Side-chain swaps in an antibody Fv against a Burkholderia DUF1488 family protein

The target was a DUF1488 family protein from Burkholderia: MDRSSLVWAGVPHSSDGVVFQVRVGRGLQRFHVSRLILEKACDLERLASDARQLECFYEHLAPILAVARKTRSAAKADTVSLNVSDFVRPGSTRAGQDARAGMR

The starting Fv, with VH and VL each numbered sequentially: VH: QVQLVQSGAEVKKPGSSVKVSCKASGGSSSSYNYHWVRQAPGQGLEYLGYIYANFDYDNYNEKFKGRVTITADKSTSTAYMELSSLRSEDTAVYYCARGISSGRGRGADYWGQGTMVTVSS VL: DVVMTQSPLSLPVTLGQPASISCRSSQSLVQFLGINLLYWFQQRPGQSPRRLIYKASRRSSGVPDRFSGSGSGTDFTLKISRVEAEDVGVYYCMQRVGTSYTFGQGTKLEIK

Modelled complex:
């Protein structure tokens, strides 16, 4: 999923990360990446402003979109919240219970 | 304060492979990505690829696609770059780096000391 | 593939005088919010590179005020307002808009 699939992005009123919409196939899907995820996965500084959250989101757009693509499967909710486990590499913390190597 | 320490110099024959390690120490977070850059003697910088330590995401320079593999081991805070089917033009110093694309205000970047890889018959 | 072209490739400068290095990209580097994904690096003799400027105009930590970056789109400039002996080295621009990052050829700054 490349950068051209992003339709829009913005910081919600809560100032908790970025809400964004992507073109997926023939439809649209809205996602939310939290401030915590931006801090832990995208090197966002603590207490970052809304502008900084957007900058950080755009700086890491390609991998965020790659994670978003992988987490969209079934119609769940109007907005799909990305979580920490969506960003963890297979075999990092949970001892490789779901080994990725077999799926190459 | 993060330090990146790379494995030692290597001398390789054409057609073989090399795997360079880059161990991060200091600091409390592994949220940064690892970049690999090389520099042939007397030449400029050439980008190889990167991996996100906390994402299932990597990306490679198309020139090296199929020959380069970048991996990371979060439990040891170590990144690796493996280059296969070595040729004499692969003789270079190989650098790892973190934070070079970071958008943190005045955040620092970190570079390893470089690893000389010499490919000769 | 985004090609980065630096000019000049060799830059002899008198101590205390200004220096200017140009970098041009084959494609626009402007992204969302008007941010230019253009970076400048310095490599002193015998040392690893280090980042001087990120997002075209923002100085990295510990970089003296005499360094400044400017430009937008396809044309970018690194300026040193007053060259010091420690500024000897090679300067590289780098983009991160394409499928992978690419460097310019480098500009070797020397004291004449």
């Amino acid at each position: 999923m490349d950068r051209s699939s992003l339709v829009w992005a913005g910081v919600p009123h809560s100032s908790d990360g970025v809400v964004f919409q992507v073109r997926v196939g023939r439809g649209l899907q809205r996602f939310h990446v939290s401030r915590l995820i931006l801090e832990k996965a995208c090197d966002l500084e603590r207490l970052a402003s809304d502008a900084r959250q957007l900058e950080c989101f755009y700086e890491h757009l390609a991998p965020i979109l790659a994670v978003a693509r992988k987490t969209r499967s079934a119609a769940k909710a109007d907005t799909v919240s990305l979580n920490v486990s969506d960003f963890v590499r297979p075999g990092s913390t949970r001892a490789g219970q779901d080994a990725r190597a077999g799926m190459r | 304060q993060v330090q990146l320490v790379q494995s030692g110099a290597e001398v390789k024959k054409p057609g073989s492979s090399v795997k360079v390690s880059c161990k991060a120490s200091g600091g409390s977070s592994s949220s940064y990505n690892y970049h690999w850059v090389r520099q042939a003697p007397g030449q400029g910088l050439e980008y190889l690829g990167y991996i996100y330590a906390n994402f299932d995401y990597d990306n490679y320079n198309e020139k090296f696609k199929g020959r380069v593999t970048i991996t990371a081991d979060k439990s040891t805070s170590t990144a690796y770059m493996e280059l296969s089917s070595l040729r004499s033009e692969d003789t270079a110093v190989y650098y790892c780096a973190r934070g070079i694309s970071s958008g943190r205000g005045r955040g620092a970047d970190y570079w390893g000391q470089g690893t000389m890889v010499t490919v000769s018959s | 593939d985004v090609v980065m072209t630096q000019s000049p490739l060799s830059l002899p400068v008198t101590l205390g005088q200004p220096a200017s290095i140009s970098c041009r990209s084959s494609q626009s580097l402007v992204q969302f919010l008007g941010i230019n994904l253009l970076y400048w690096f310095q490599q002193r003799p015998g040392q690893s590179p280090r980042r001087l400027i990120y997002k075209a105009s923002r100085r990295s930590s510990g970089v003296p005020d005499r360094f400044s970056g400017s430009g937008s789109g396809t044309d970018f400039t690194l300026k040193i307002s007053r060259v010091e002996a420690e500024d000897v080295g090679v300067y590289y621009c780098m983009q991160r808009v394409g499928t992978s990052y690419t460097f310019g050829q480098g500009t070797k700054l020397e004291i004449k």

Every structure and every effect on binding described here was computed rather than measured.

Trial 1 combined VH S101L and R106G in CDR-H3, where neither old residue had a steady contact with the target. Predicted affinity was higher, and the pair became the baseline, the design on which further swaps were made. The new residues made no steady contact either. Elsewhere, VH S31 gained a hydrogen bond to target D43 and VH F55 reached target I64, while VH R104 lost its salt bridge to target D43. The effect may have come through loop shape, and neither swap can be credited alone.

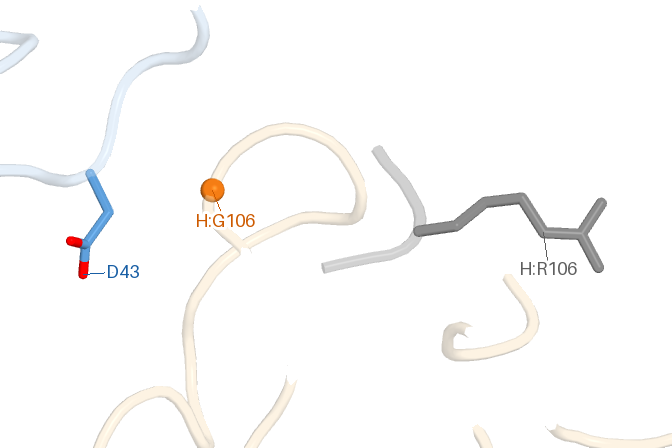
VH R106G near target D43, with the old binder laid onto the new pose, the old side chain in gray, the new residue in orange and the target in blue. In every panel, a dashed line is a polar contact in that particular model; the text follows the consensus of the predictions, so the two can differ.

Trial 2 was VL T99D in CDR-L3, where the threonine only grazed target M1. It scored below the baseline and was dropped. The aspartate brushed target M1 and A62, and the pose shifted. VH R104 regained its salt bridge, but VH S31 lost its bond to target D43 and VH N54 left target A41. The added charge found no steady partner, so the cost probably lay in the rearrangement.

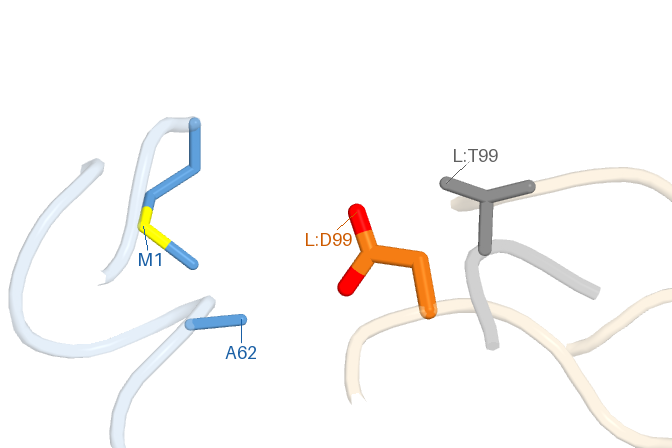
VL T99D with target M1 and A62.

Trial 3 was VH Y52L in CDR-H2. The tyrosine hydrogen-bonded to target H60 and rested against both H60 and P63. The calculation disfavored the swap, and the tyrosine stayed. In a shifted pose, leucine still touched target P63 but had lost H60 entirely. This spot seems to need more than hydrophobic bulk: tyrosine offers a flat ring and a hydroxyl that can reach the histidine, and leucine has neither.

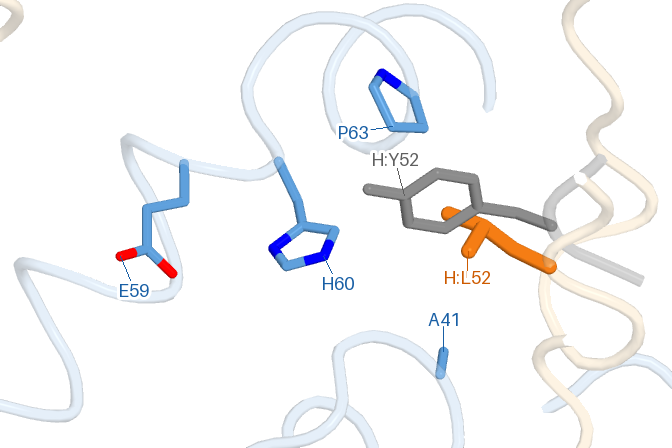
VH Y52L with target A41, E59, H60 and P63.

Trial 4 paired VH S31K in CDR-H1 with VH G105H in CDR-H3. The serine hydrogen-bonded to target D43, and the glycine lay at the edge of target E45. This variant ranked lower and was set aside. The lysine leaned on target K40 in place of the D43 bond, the histidine only skimmed E45, and the shifted pose took VH F55 off target I64 and V67. Trading a hydrogen bond for a like-charged neighbor plausibly hurt, though the histidine may have contributed.

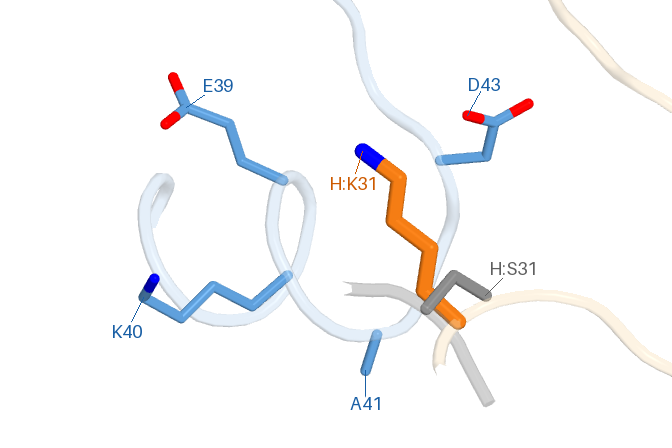
VH S31K with target E39, K40, A41 and D43.

Trial 5 made two CDR-H2 swaps, VH F55K and Y57Q. The phenylalanine sat among target I37, A41, C42, P63, I64, V67 and V84, while the tyrosine covered target A62, P63 and A66. The pair scored far below the baseline and was discarded. No reliable pose emerged, so the new contacts are unknown. Presumably this largely nonpolar patch suits rings better than charged or polar groups, which are costly to remove from water.

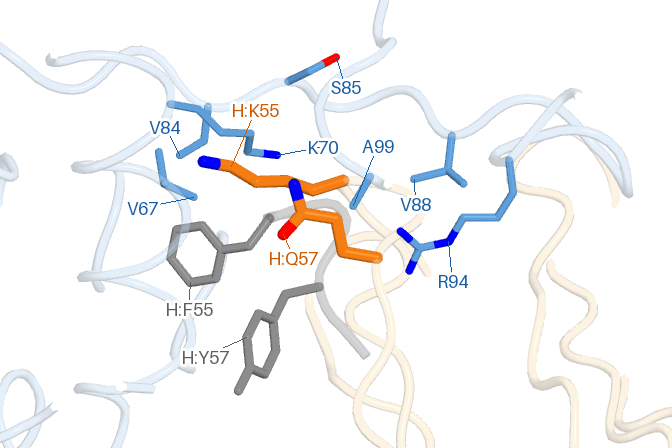
VH F55K and Y57Q laid onto the earlier design's pose, with target residues including V67, K70, V84 and S85.

Trial 6 joined VH Y52N to VL R58E in CDR-L2. The tyrosine held target H60 and P63, and the arginine formed a salt bridge with target E55 while lying near target R52. The swaps were predicted to impair binding severely, and neither was kept. The variant could not be placed with confidence. Asparagine is probably too short to stand in for tyrosine, and glutamate would be expected to repel target E55, but their shares cannot be separated.

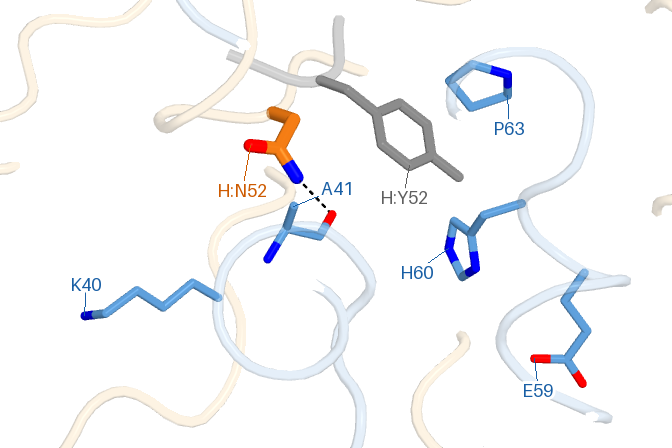
VH Y52N with target K40, A41, E59, H60 and P63.

Trial 7 was VH Y34F in CDR-H1, removing a hydroxyl from a residue with no lasting target contact. It ranked higher and became the baseline. The phenylalanine also stayed clear of the target, but VH S31 gained a backbone-to-backbone hydrogen bond with target K40, and VH R104 gained a bond to the backbone of target E39 and a salt bridge with D43. The swap may have helped the neighboring loops settle.

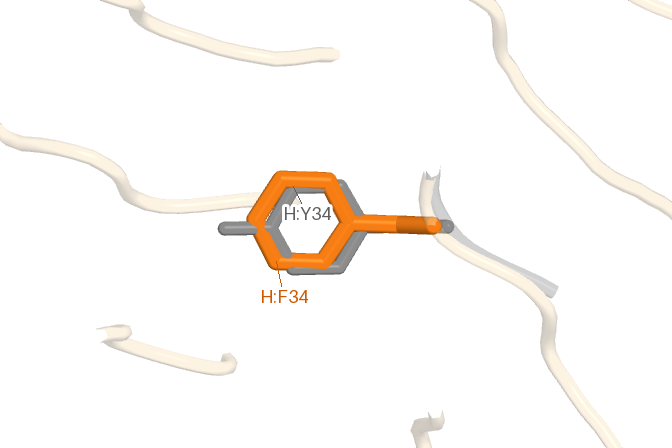
VH Y34F, with no target residue close enough to be drawn.

Trial 8 combined VH D56N in CDR-H2 with VL R96K in CDR-L3. In the baseline, the aspartate only grazed target K70, while the arginine both salt-bridged target E59 and hydrogen-bonded to its backbone. The calculation favored the pair, and both swaps joined the baseline. The asparagine still grazed K70, and the lysine kept only the backbone bond. The pose shifted, and VH N54 lost its bond to the backbone of target K40. These contacts do not explain the gain.

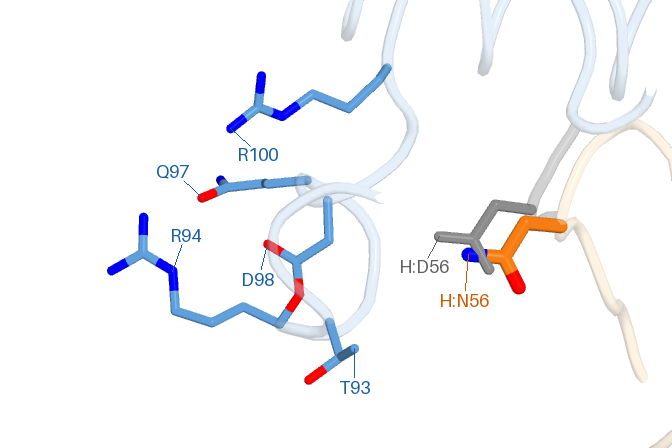
VH D56N with target T93, R94, Q97, D98 and R100.

Trial 9 brought together VL Q31E in CDR-L1 and VL R58Y. The glutamine hydrogen-bonded to target R3, and the arginine paired with target E55. Predicted affinity was lower, so the baseline stood. Despite its complementary charge, the glutamate hardly reached R3, and the tyrosine found no steady partner. Losing both polar contacts is a likely cause, although VH S31 and N54 also rearranged their contacts.

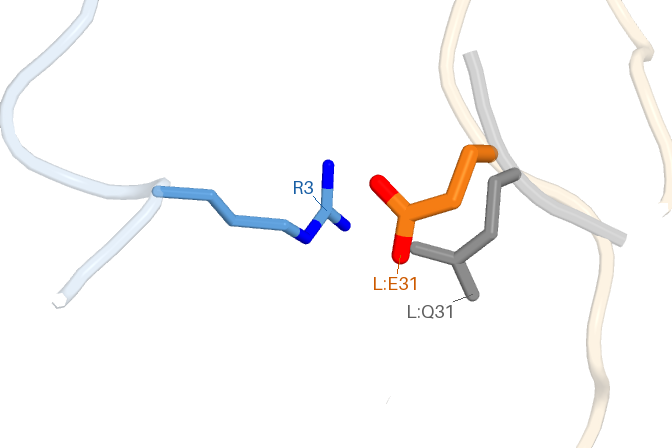
VL Q31E with target R3.

Trial 10 introduced VH Y57W and, in CDR-H3, VH R104W. The tyrosine lay over target A62, P63 and A66. The arginine salt-bridged target D43 and hydrogen-bonded to the backbones of target E39 and L44. The variant ranked far lower and was dropped. In the altered pose, VH W57 met target P63 and V67, while VH W104 lay against target R52 and E55. Tryptophan cannot reproduce arginine's charged hydrogen-bond network, and the bulk of either ring may have displaced the binder.

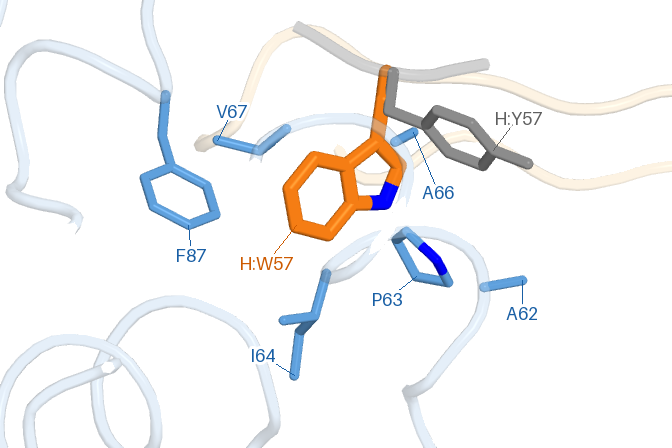
VH Y57W with target A62, P63, I64, A66, V67 and F87.

Trial 11 paired VH G103P in CDR-H3 with VL L33V in CDR-L1. The glycine just brushed target D43, and the leucine nestled against target L54, E55 and Y58. Predicted affinity was much lower, and the baseline was retained. Proline still brushed D43, while valine kept L54 and Y58 but lost E55. As the pose moved, VL F32 left target L61 and VH R104 lost its bond to the backbone of target L44. Proline may have restricted the loop, the shorter valine may have fitted less well, or both.

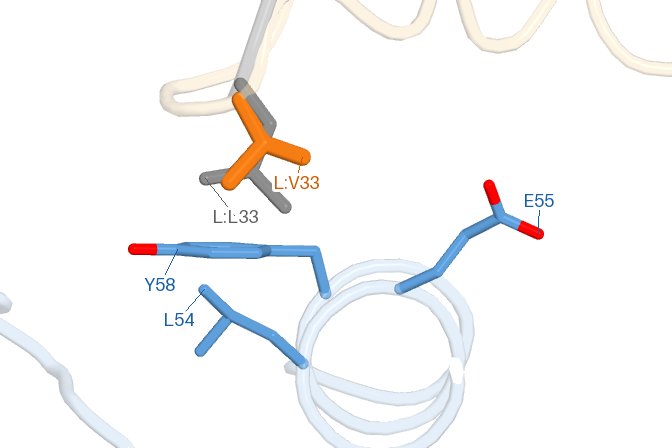
VL L33V with target L54, E55 and Y58.

Trial 12 combined VH S29T in CDR-H1 with VL R58N. The serine had only a marginal contact with target D43, whereas the arginine had its salt bridge to target E55. The pair scored below the baseline and was not carried forward. Neither new residue held a steady contact, and VH S102 and R104 lost hydrogen bonds to target E59 and E39, respectively. Together with the glutamate and tyrosine variants, this suggests that VL position 58 benefits from a positive charge, though it was never changed alone.

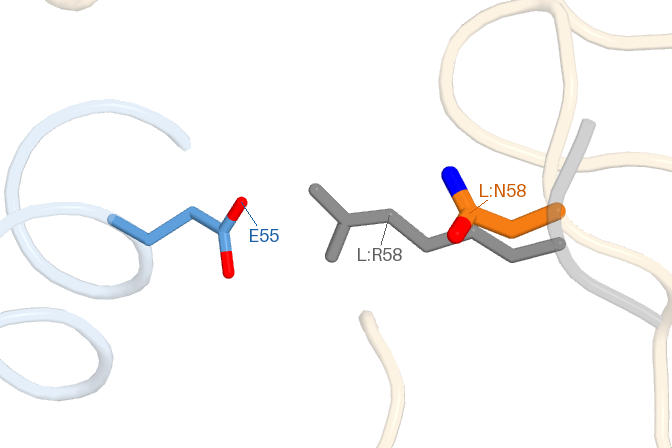
VL R58N with target E55.

Trial 13 was VH R104F with VL I35H in CDR-L1. The arginine engaged target E39, D43 and L44, and the isoleucine rested on target E55. The calculation strongly disfavored this pair, leaving the baseline unchanged. Phenylalanine lay against D43 and made a backbone-to-backbone bond with it, and histidine still touched E55. The pose shifted, and VL Q31 lost its bond to target R3. As with tryptophan, a ring seems a poor replacement for the arginine's polar contacts, although the histidine may share the blame.

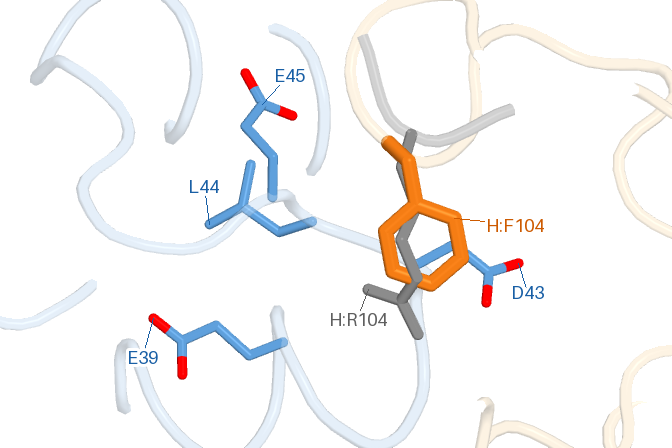
VH R104F with target E39, D43, L44 and E45.

Trial 14 joined VH Y57L to VH S102N in CDR-H3. The tyrosine covered target A62, P63 and A66, and the serine bonded to target E59 through both backbone and side chain. The swaps were predicted to impair binding and were dropped. Leucine lost A62, and asparagine bonded to target D43 and H60 instead of E59. In the shifted pose, VH F55 left target P63 and VH R104 lost its bond to target E39. The new hydrogen bonds apparently did not repay the contacts given up.

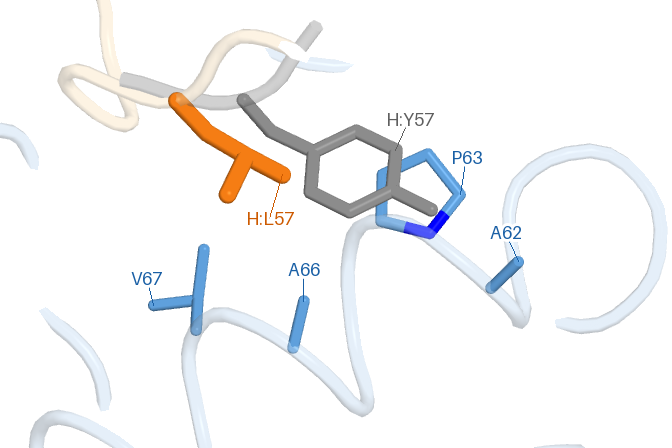
VH Y57L with target A62, P63, A66 and V67.

Trial 15 combined VH F55K and S102N. The phenylalanine was surrounded by target A41, C42, P63, I64, V67 and V84, and the serine held target E59. The variant ranked far below the baseline and was discarded. It gave no trustworthy pose. Both variants carrying VH F55K ended this way, which points to lysine in a hydrophobic pocket as the likely problem, though neither tested it alone.

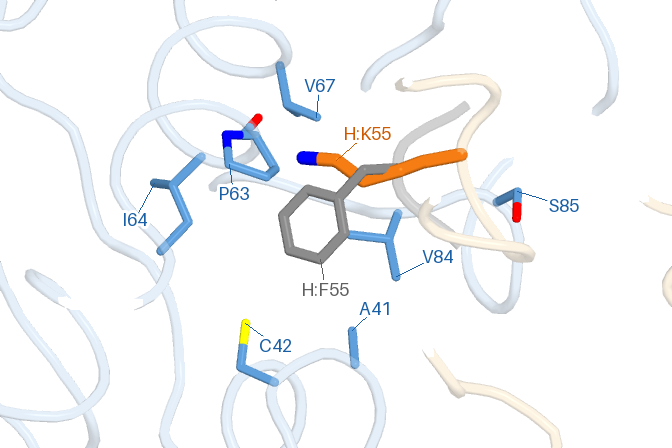
VH F55K laid onto the earlier design's pose, with target A41, C42, P63, I64, V67, V84 and S85.

The best design overall came from trial 8 and carried VH Y34F, D56N, S101L and R106G, plus VL R96K. It ranked far higher than the starting Fv, and its interface was predicted with confidence.

Its sequence: VH: QVQLVQSGAEVKKPGSSVKVSCKASGGSSSSYNFHWVRQAPGQGLEYLGYIYANFNYDNYNEKFKGRVTITADKSTSTAYMELSSLRSEDTAVYYCARGILSGRGGGADYWGQGTMVTVSS VL: DVVMTQSPLSLPVTLGQPASISCRSSQSLVQFLGINLLYWFQQRPGQSPRRLIYKASRRSSGVPDRFSGSGSGTDFTLKISRVEAEDVGVYYCMQKVGTSYTFGQGTKLEIK

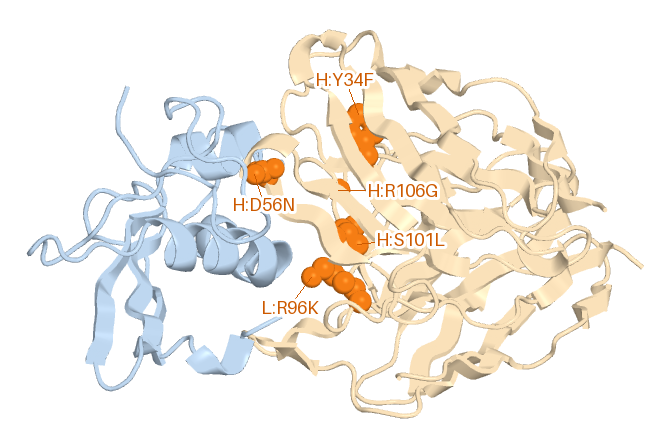
The whole final complex, with the target in pale blue, the binder in pale orange and the side chains that differ from the start as orange spheres.

Against this target, the predictions favor an aromatic CDR-H2: phenylalanine at VH 55 in the pocket lined by target A41, C42, P63, I64, V67 and V84, tyrosine at VH 52 to bond with target H60, and tyrosine at VH 57 over target A62, P63 and A66. Of these, only VH 52 was tested alone. The acidic residues nearby appear to want hydrogen-bond donors and positive charges, with VH S31 and R104 facing target D43, VH S102 and VL K55 facing target E59, and VL K55 and R58 facing target E55. VL F32 and L33 add nonpolar contact around target Y58, and VL Q31 bonds to target R3.

The predicted gains came from swaps around this core that left its side chains in place, mostly at positions with little direct contact at the time. The calculations argue against lysine at VH 55, smaller residues at VH 52, aromatic rings at VH 104, and replacing VH Y57 or VL R58, with the caution that most of this evidence came from paired swaps.